The target, a DUF6756 family protein from Pseudomonadota: MEDLDGDDFKAELSIALNNCGLSDQQPGNRAELLEKIKSTFFDGNLRAWWTNFKVKPTILRYEDDSGYLHLAELAPSSARNVWFVVDEGSEEKFIFDAPIEAISEIIKECRFFEYYVVPKDFSWVLAENDHGDLLFVTGKTGAVPR

The starting nanobody: QLQLVETGGGLVKPGGSLRLSCVVSGFTIGNDVMAWVRQAPGKELEWVSSIIPVFEKTYYEDSVKGRFTISTDNAKNTLYLQMSSLKPEDTAVYYCARTEQVISPTGVDHWGQGTQVTVSS

Modelled complex:
């Protein structure tokens, strides 16, 4: 019987990042980045940010919950390195600088977690919720239509 | 309050072309996945094409790929399906749809009334 909890998840995530040639260290401005992402796209103060987008998200589903395999294909072609935010259900979120094409490989190597993908200019967010849906919002700060 | 209104159907000979239009009101098409779905007489609904406008991504069912082009005009809030090299098996009612799934009609949350396309000698 495995003694699996948050510490085992952090180890899984570290191994997955390292297998992709990525650092498992979070950026020094982690708190500022997480607050920027939250305040740009979401309302409220709930752990599961995806439950309360500022504007109605686009919802994308794949028949077998395989949406995570399509992140690089779905994202605007200008996205290269992104902020990868990981929420495994604990009280804190992790954030990493990752090539968008590496994210599906990281996810494959871990137990399920909710996550967010955000470009460095914060122009959109893509999330996977706990039902396997991809949720997507574009535009900055709920801009009023012209 | 949401409306999707298709036009542009009709009778056309094999090898001909038609452009279907779907004028949308009650929402802005730029943030939603839009699709064309068709139903031939006596057949099940068949997904034809989808577009994710904000990502500029388009998808086509294999039998129409290379012959059909999906597009939007965001200024007119209109979805199009340009059909060329039409075949008798393209005969169907064509529906404009807003959807939560790229490839399947089961994700559709709003349908238009449909427009008939008949390809016949």
């Amino acid at each position: 019987m495995e003694d699996l909890d948050g510490d085992d998840f952090k180890a899984e995530l570290s191994i997955a990042l390292n297998n992709c040639g990525l650092s498992d260290q979070q950026p020094g401005n982690r708190a500022e980045l997480l607050e920027k992402i939250k305040s740009t796209f979401f309302d409220g103060n709930l752990r599961a940010w995806w439950t309360n987008f500022k504007v109605k998200p686009t919802i994308l589903r794949y028949e077998d919950d395989s949406g995570y395999l399509h992140l690089a294909e779905l994202a605007p072609s200008s996205a290269r390195n992104v902020w990868f935010v990981v929420d495994e259900g604990s009280e804190e979120k992790f954030i990493f600088d990752a090539p968008i094409e590496a994210i599906s490989e990281i996810i494959k190597e871990c137990r399920f977690f909710e996550y967010y993908v955000v470009p460095k200019d914060f122009s959109w967010v893509l999330a996977e919720n706990d039902h396997g849906d991809l949720l997507f919002v574009t535009g900055k700060t709920g801009a009023v239509p012209r | 309050q949401l409306q999707l209104v298709e036009t542009g159907g009709g009778l056309v000979k094999p090898g001909g072309s038609l452009r279907l239009s779907c004028v949308v009101s009650g929402f802005t098409i730029g943030n939603d996945v839009m699709a064309w779905v068709r139903q031939a007489p006596g057949k099940e609904l068949e997904w034809v094409s989808s577009i994710i406008p904000v990502f500029e991504k388009t998808y086509y069912e294999d039998s129409v790929k290379g012959r059909f082009t999906i597009s939007t005009d965001n200024a007119k809030n209109t979805l199009y399906l340009q059909m060329s090299s039409l075949k008798p098996e393209d005969t169907a009612v064509y529906y404009c749809a807003r959807t939560e799934q790229v490839i399947s009609p089961t994700g559709v949350d709003h349908w238009g009334q449909g427009t008939q396309v008949t390809v016949s000698s």

The site on the target spans strand residues, including Thr58, Ile59, Leu60, Trp124 and Phe136, helix residues Glu73 and Leu74, and loops bearing Lys56, Arg61, Glu63, Ala75 and Pro76. The nanobody meets it with three binding loops, CDR1, CDR2 and CDR3. All structures and binding effects here are computed, not measured.

Each step makes one or more swaps in the working design, the best nanobody so far. Numbering is sequential rather than by an antibody scheme, and residues below belong to the nanobody unless marked as the target's.

Step 1. Arg98 in CDR3 lies near another positive charge, target Lys56. What does Arg98Gln do?

Result: The variant is less likely to bind, by the model, and has no reliable placement on the target. Removing a repulsion would usually help, so arginine may have another role, perhaps supporting the loop's shape.

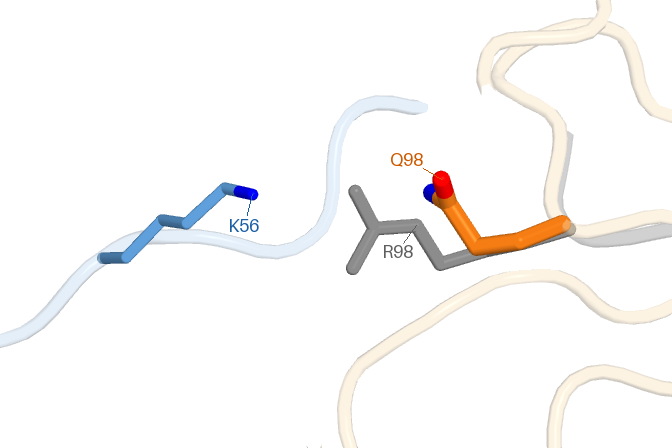
Arg98Gln beside target Lys56, with the old side chain gray, the new one orange and the target blue. Here and below, any dashes link polar atoms that lie close in one sampled model; the text counts only contacts that most of the models share.

Step 2. Asn31 in CDR1 makes a backbone hydrogen bond to target Thr58. How does Asn31Arg fare?

Result: It is predicted to diminish binding sharply. No trustworthy bound structure emerges, so contacts cannot explain the loss.

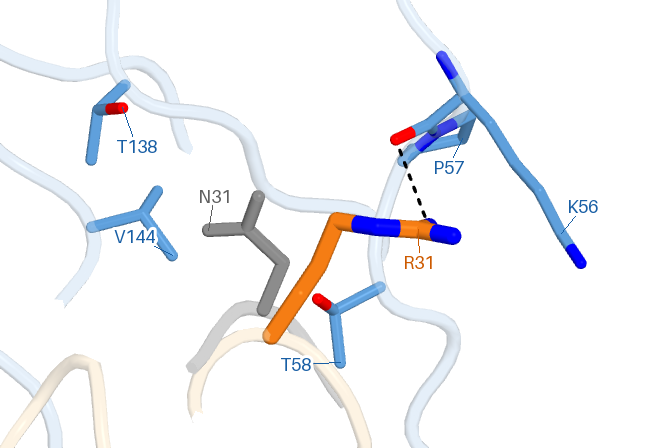
Asn31Arg with target Lys56, Pro57 and Thr58.

Step 3. Glu100 in CDR3 forms a backbone-to-backbone hydrogen bond with target Arg61. What follows from Glu100Phe?

Result: The variant is far superior by the score and becomes the working design. Phe100 keeps the bond and also rests against target Ile59 and Arg61. The ring probably covers nonpolar surface, including the arginine's hydrocarbon stem, that glutamate suits poorly.

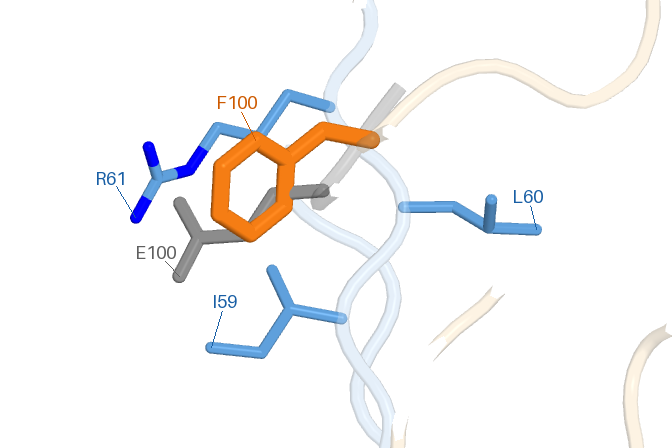
Glu100Phe with target Ile59, Leu60 and Arg61.

Step 4. In CDR1, Gly30 has no lasting contact and Asp32 forms a salt bridge with target Lys56, while Phe100 in CDR3 covers target Ile59 and Arg61. What happens with Gly30Ser, Asp32Glu and Phe100Leu?

Result: The trio is inferior by the score and is dropped. Ser30 adds no contact, Glu32 keeps the salt bridge, and Leu100 holds target Arg61 but no longer Ile59. That lost packing is a plausible cause, though no swap is tested alone.

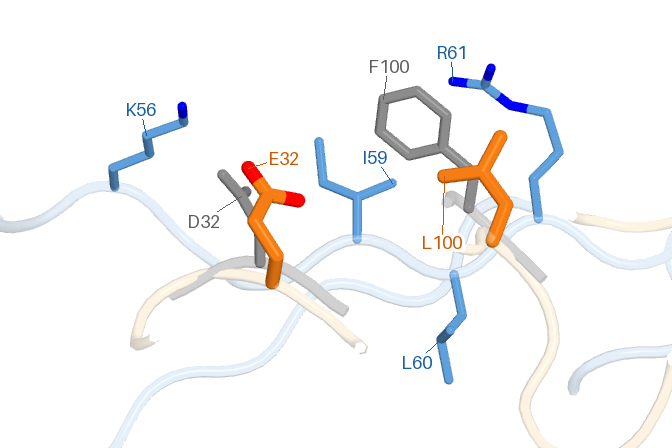
Phe100Leu and Asp32Glu with target Lys56, Ile59 and Arg61.

Step 5. Asn31 still bonds to target Thr58. What does Asn31Arg do with Phe100 present?

Result: By the model, this variant is less likely to bind, so Asn31 stays. The backbone bond survives, leaving the loss unexplained by contacts. Extra positive charge near target Lys56 could account for both arginine results.

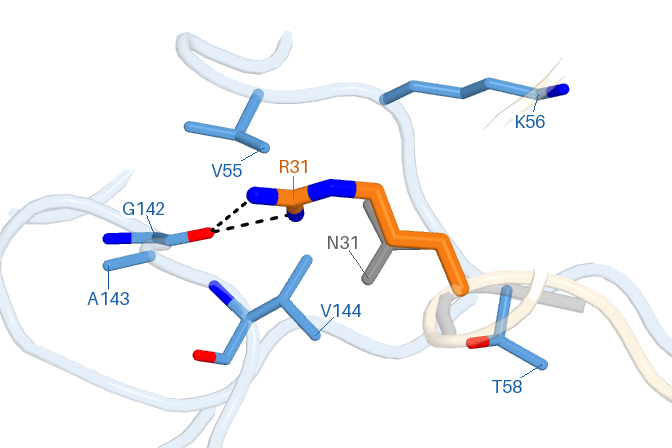
Asn31Arg with target Val55, Lys56 and Thr58.

Step 6. In CDR2, Ile52 touches target Phe136, and Phe55 nestles among target Leu74, Pro76, Trp124, Leu126, Phe136 and Thr138. Lys57 bonds to the backbone of target Glu73 and Ala75. How do Ile52Pro, Phe55Ile and Lys57Arg fare together?

Result: They are predicted to diminish binding greatly and are discarded. The complex cannot be modelled with confidence. Proline may distort the loop, but any of the swaps could contribute.

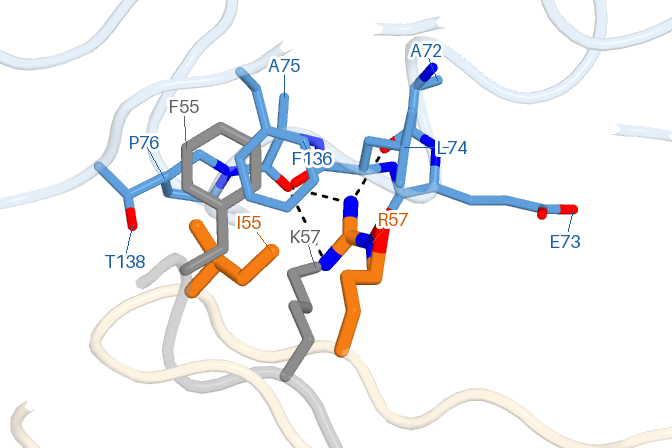
Phe55Ile and Lys57Arg with target Glu73, Leu74, Pro76 and Phe136.

Step 7. Ile103 in CDR3 makes no consistent contact with the target. What is the effect of Ile103Thr?

Result: The swap is predicted to boost binding and joins the working design. Thr103 has no consistent contact either, but Tyr59 in CDR2 gains a hydrogen bond to target Glu73. The benefit seems indirect, perhaps because a smaller, polar side chain suits this part of the loop.

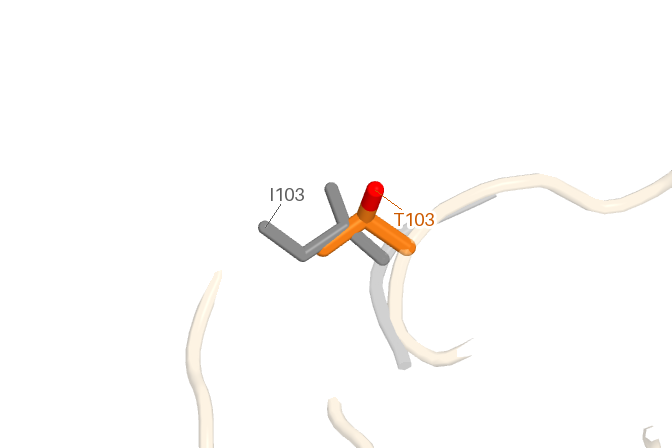
Ile103Thr, with no target residue near enough to draw.

Step 8. Phe55 lies in a largely nonpolar patch that includes target Leu74, Pro76, Trp124 and Phe136. What comes of Phe55Asn?

Result: The variant is far inferior by the score, and Phe55 remains. Asn55 bonds to the backbone of target Leu74 and touches target Phe136, while several contacts elsewhere rearrange. The hydrogen bond apparently cannot replace the ring's broad packing.

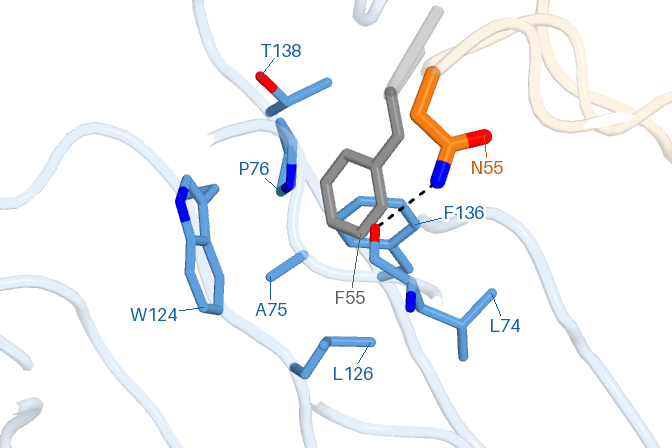
Phe55Asn with target Leu74, Pro76, Trp124 and Phe136.

Step 9. Lys57 donates hydrogen bonds to the backbone of target Glu73 and Ala75. How does Lys57Arg compare?

Result: It leaves the nanobody much less likely to bind, by the model, and is set aside. Arg57 keeps those bonds and also reaches the backbone of target Leu74, so the contacts do not explain the drop. Its wider, flat tip may fit less comfortably than lysine's compact amine.

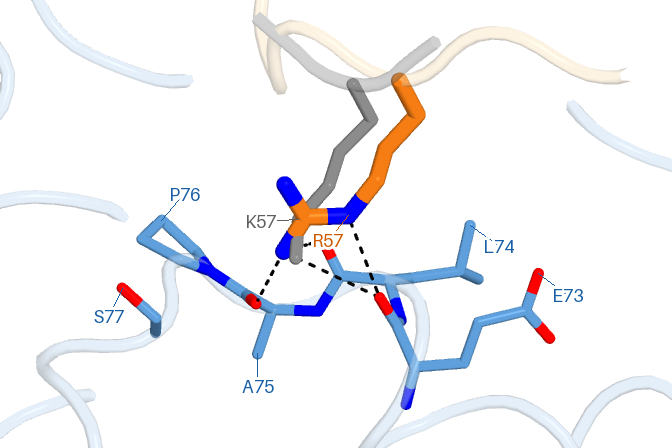
Lys57Arg with target Glu73, Leu74 and Ala75.

Step 10. Gly30 has no regular partner, Val54 in CDR2 leans on target Thr58 and Phe136, and Thr106 in CDR3 grazes target Glu63. What do Gly30Ile, Val54Ala and Thr106Lys do?

Result: The variant is about level by the score, and the working design stands. Ile30 reaches target Thr141, Ala54 only brushes target Thr58 and Thr138, and Lys106 has no stable partner. Lys57 gains packing against target Leu74. Gains and losses may cancel.

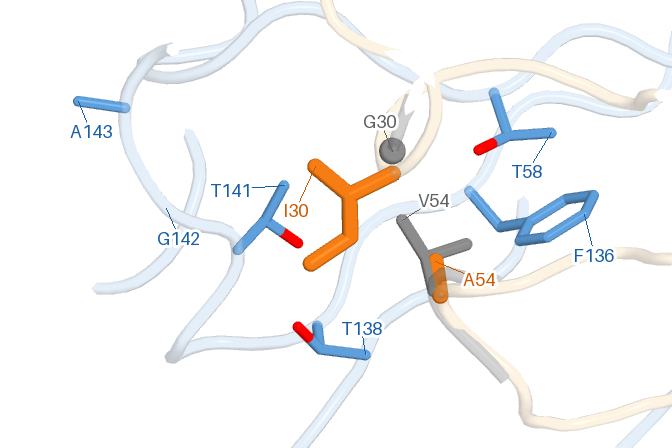
Val54Ala and Gly30Ile with target Thr58, Phe136, Thr138 and Thr141.

Step 11. Val33 in CDR1 and Val102 in CDR3 both touch target Leu60, and Phe100 lies against target Ile59 and Arg61. What follows from Val33Ile, Phe100Tyr and Val102Leu?

Result: This combination is more likely to bind, by the model, and all three swaps carry forward. Each position keeps its contacts, Ile33 also reaches target Thr58, and Gln101 gains a hydrogen bond to target Glu63. Slightly larger side chains probably fill the interface more snugly, but none can be credited alone.

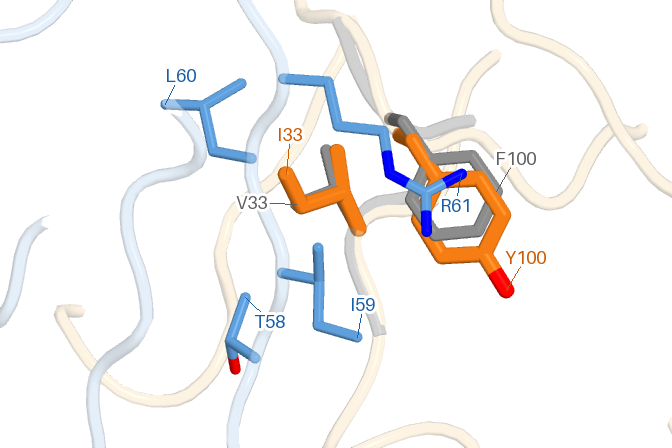
Phe100Tyr and Val33Ile with target Thr58, Ile59, Leu60 and Arg61.

Step 12. Phe55 contacts target Leu74, Ala75, Pro76, Trp124 and Phe136. What does Phe55Asn do in the updated working design?

Result: Again it is predicted to diminish binding steeply and is not kept. Asn55 bonds to the backbone of target Leu74 and touches target Pro76, but the nanobody shifts, and Lys57 and Gln101 lose their hydrogen bonds to the target. This suggests that the ring helps position the whole binder.

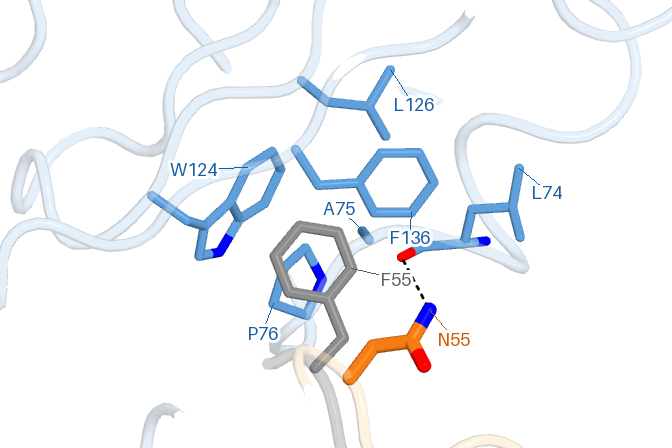
Phe55Asn with target Leu74, Ala75, Pro76 and Trp124.

Step 13. Asn31 bonds to target Thr58, Ile33 sits against target Thr58 and Leu60, and Tyr100 covers target Ile59 and Arg61. How do Asn31Tyr, Ile33Phe and Tyr100Arg fare?

Result: By the score they are far inferior, and they are dropped. With no dependable bound structure, explanations are tentative: the new rings may crowd CDR1, or Arg100 may repel target Arg61.

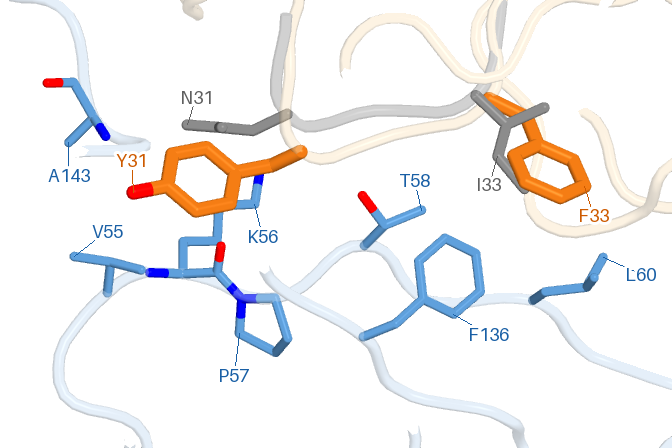
Asn31Tyr and Ile33Phe, overlaid on the working design's pose, with target Lys56, Thr58 and Leu60.

Step 14. Asn31 bonds to target Thr58, Phe55 fills the nonpolar patch, and Tyr100 rests on target Ile59 and Arg61. What happens with Asn31Leu, Phe55Ile and Tyr100Val?

Result: The variant is less likely to bind, by the model, and is not adopted. The backbone bonds at 31 and 100 persist, and Leu31 meets target Pro145. However, Ile55 touches only target Leu74 and Phe136, and Val100 stops packing against target Arg61. Contacts elsewhere come and go, but losing the rings' coverage probably outweighs any gain.

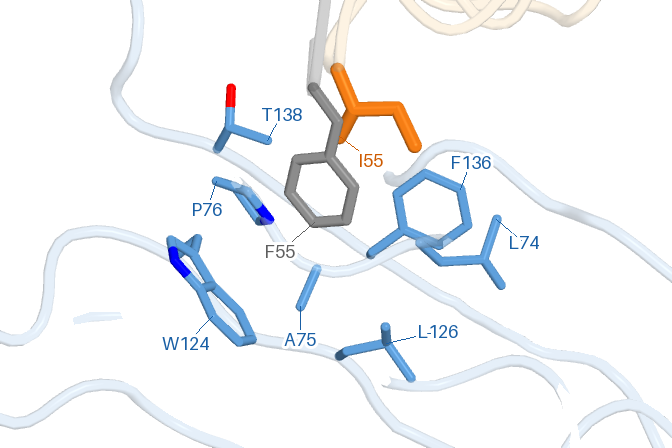
Phe55Ile with target Leu74, Pro76, Trp124 and Phe136.

Step 15. Ile52 rests against target Phe136. What is the effect of Ile52Tyr?

Result: It is predicted to diminish binding markedly, so Ile52 stays. Tyr52 touches target Thr58, Leu74 and Phe136, and Asn31 gains a bond to the backbone of target Lys56. Yet Val54 loses target Phe136, and Gln101 loses target Glu63. The bulky ring may win its contacts by displacing others.

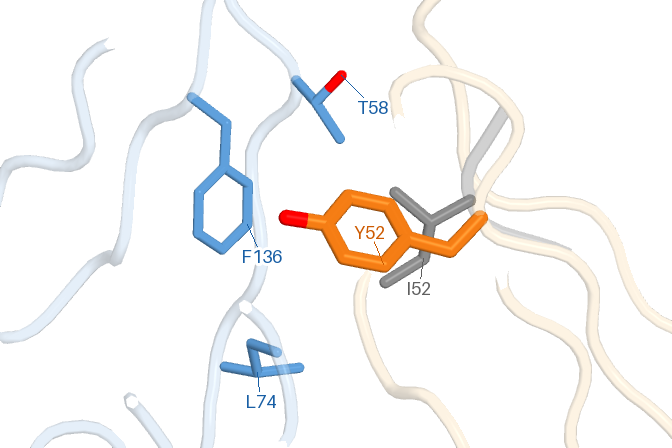
Ile52Tyr with target Thr58, Leu74 and Phe136.

Step 16. Asp32 pairs with target Lys56, Ile33 touches target Thr58 and Leu60, and Thr106 skims target Glu63. What comes of Asp32Leu, Ile33Phe and Thr106Lys?

Result: The variant is much less likely to bind, by the model, and is discarded. Its position on the target is uncertain. Leucine cannot form the salt bridge, and Phe33 may be too large, though neither effect is isolated.

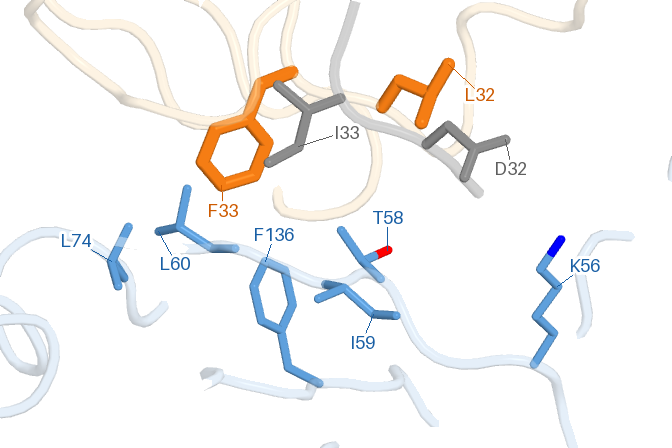
Ile33Phe and Asp32Leu with target Lys56, Thr58 and Leu60.

The best design is that of step 11, carrying Val33Ile, Glu100Tyr, Val102Leu and Ile103Thr. It is far superior to the start by the score, and its interface is modelled with confidence.

Its sequence: QLQLVETGGGLVKPGGSLRLSCVVSGFTIGNDIMAWVRQAPGKELEWVSSIIPVFEKTYYEDSVKGRFTISTDNAKNTLYLQMSSLKPEDTAVYYCARTYQLTSPTGVDHWGQGTQVTVSS

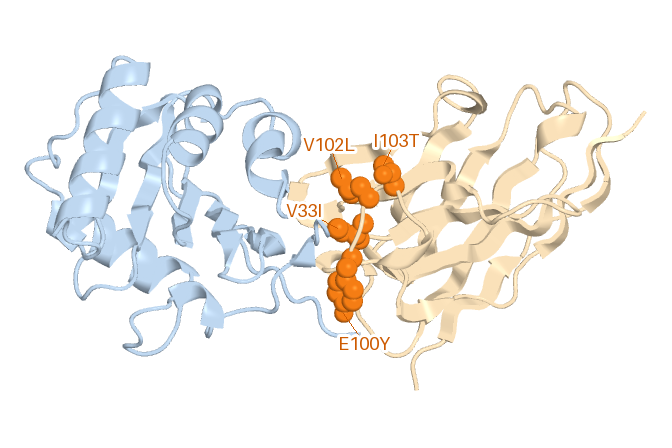
The final complex, with the target pale blue, the nanobody pale orange and side chains that differ from the start as orange spheres.

Against this target, the predictions favor two aromatic anchors: phenylalanine at 55, in the patch around target Leu74, Pro76, Trp124 and Phe136, and phenylalanine or tyrosine at 100, over target Ile59 and Arg61. They favor medium-sized aliphatic side chains alongside, with Ile33 and Leu102 on target Leu60, and Ile52 and Val54 on target Phe136. The preferred design also keeps Asp32 paired with target Lys56, Lys57 on the target backbone, and Tyr59 and Gln101 bonded to target Glu73 and Glu63, with threonine at 103.

The predictions disfavor asparagine at 55, tyrosine at 52, arginine at 31 or 57, and glutamine at 98. Phenylalanine at 33, isoleucine at 55, proline at 52 and leucine at 32 look unfavorable too, though only combined swaps implicate them. Extra contacts alone do not ensure better predicted binding, and added bulk seems best tolerated when it is modest and leaves the existing contacts in place.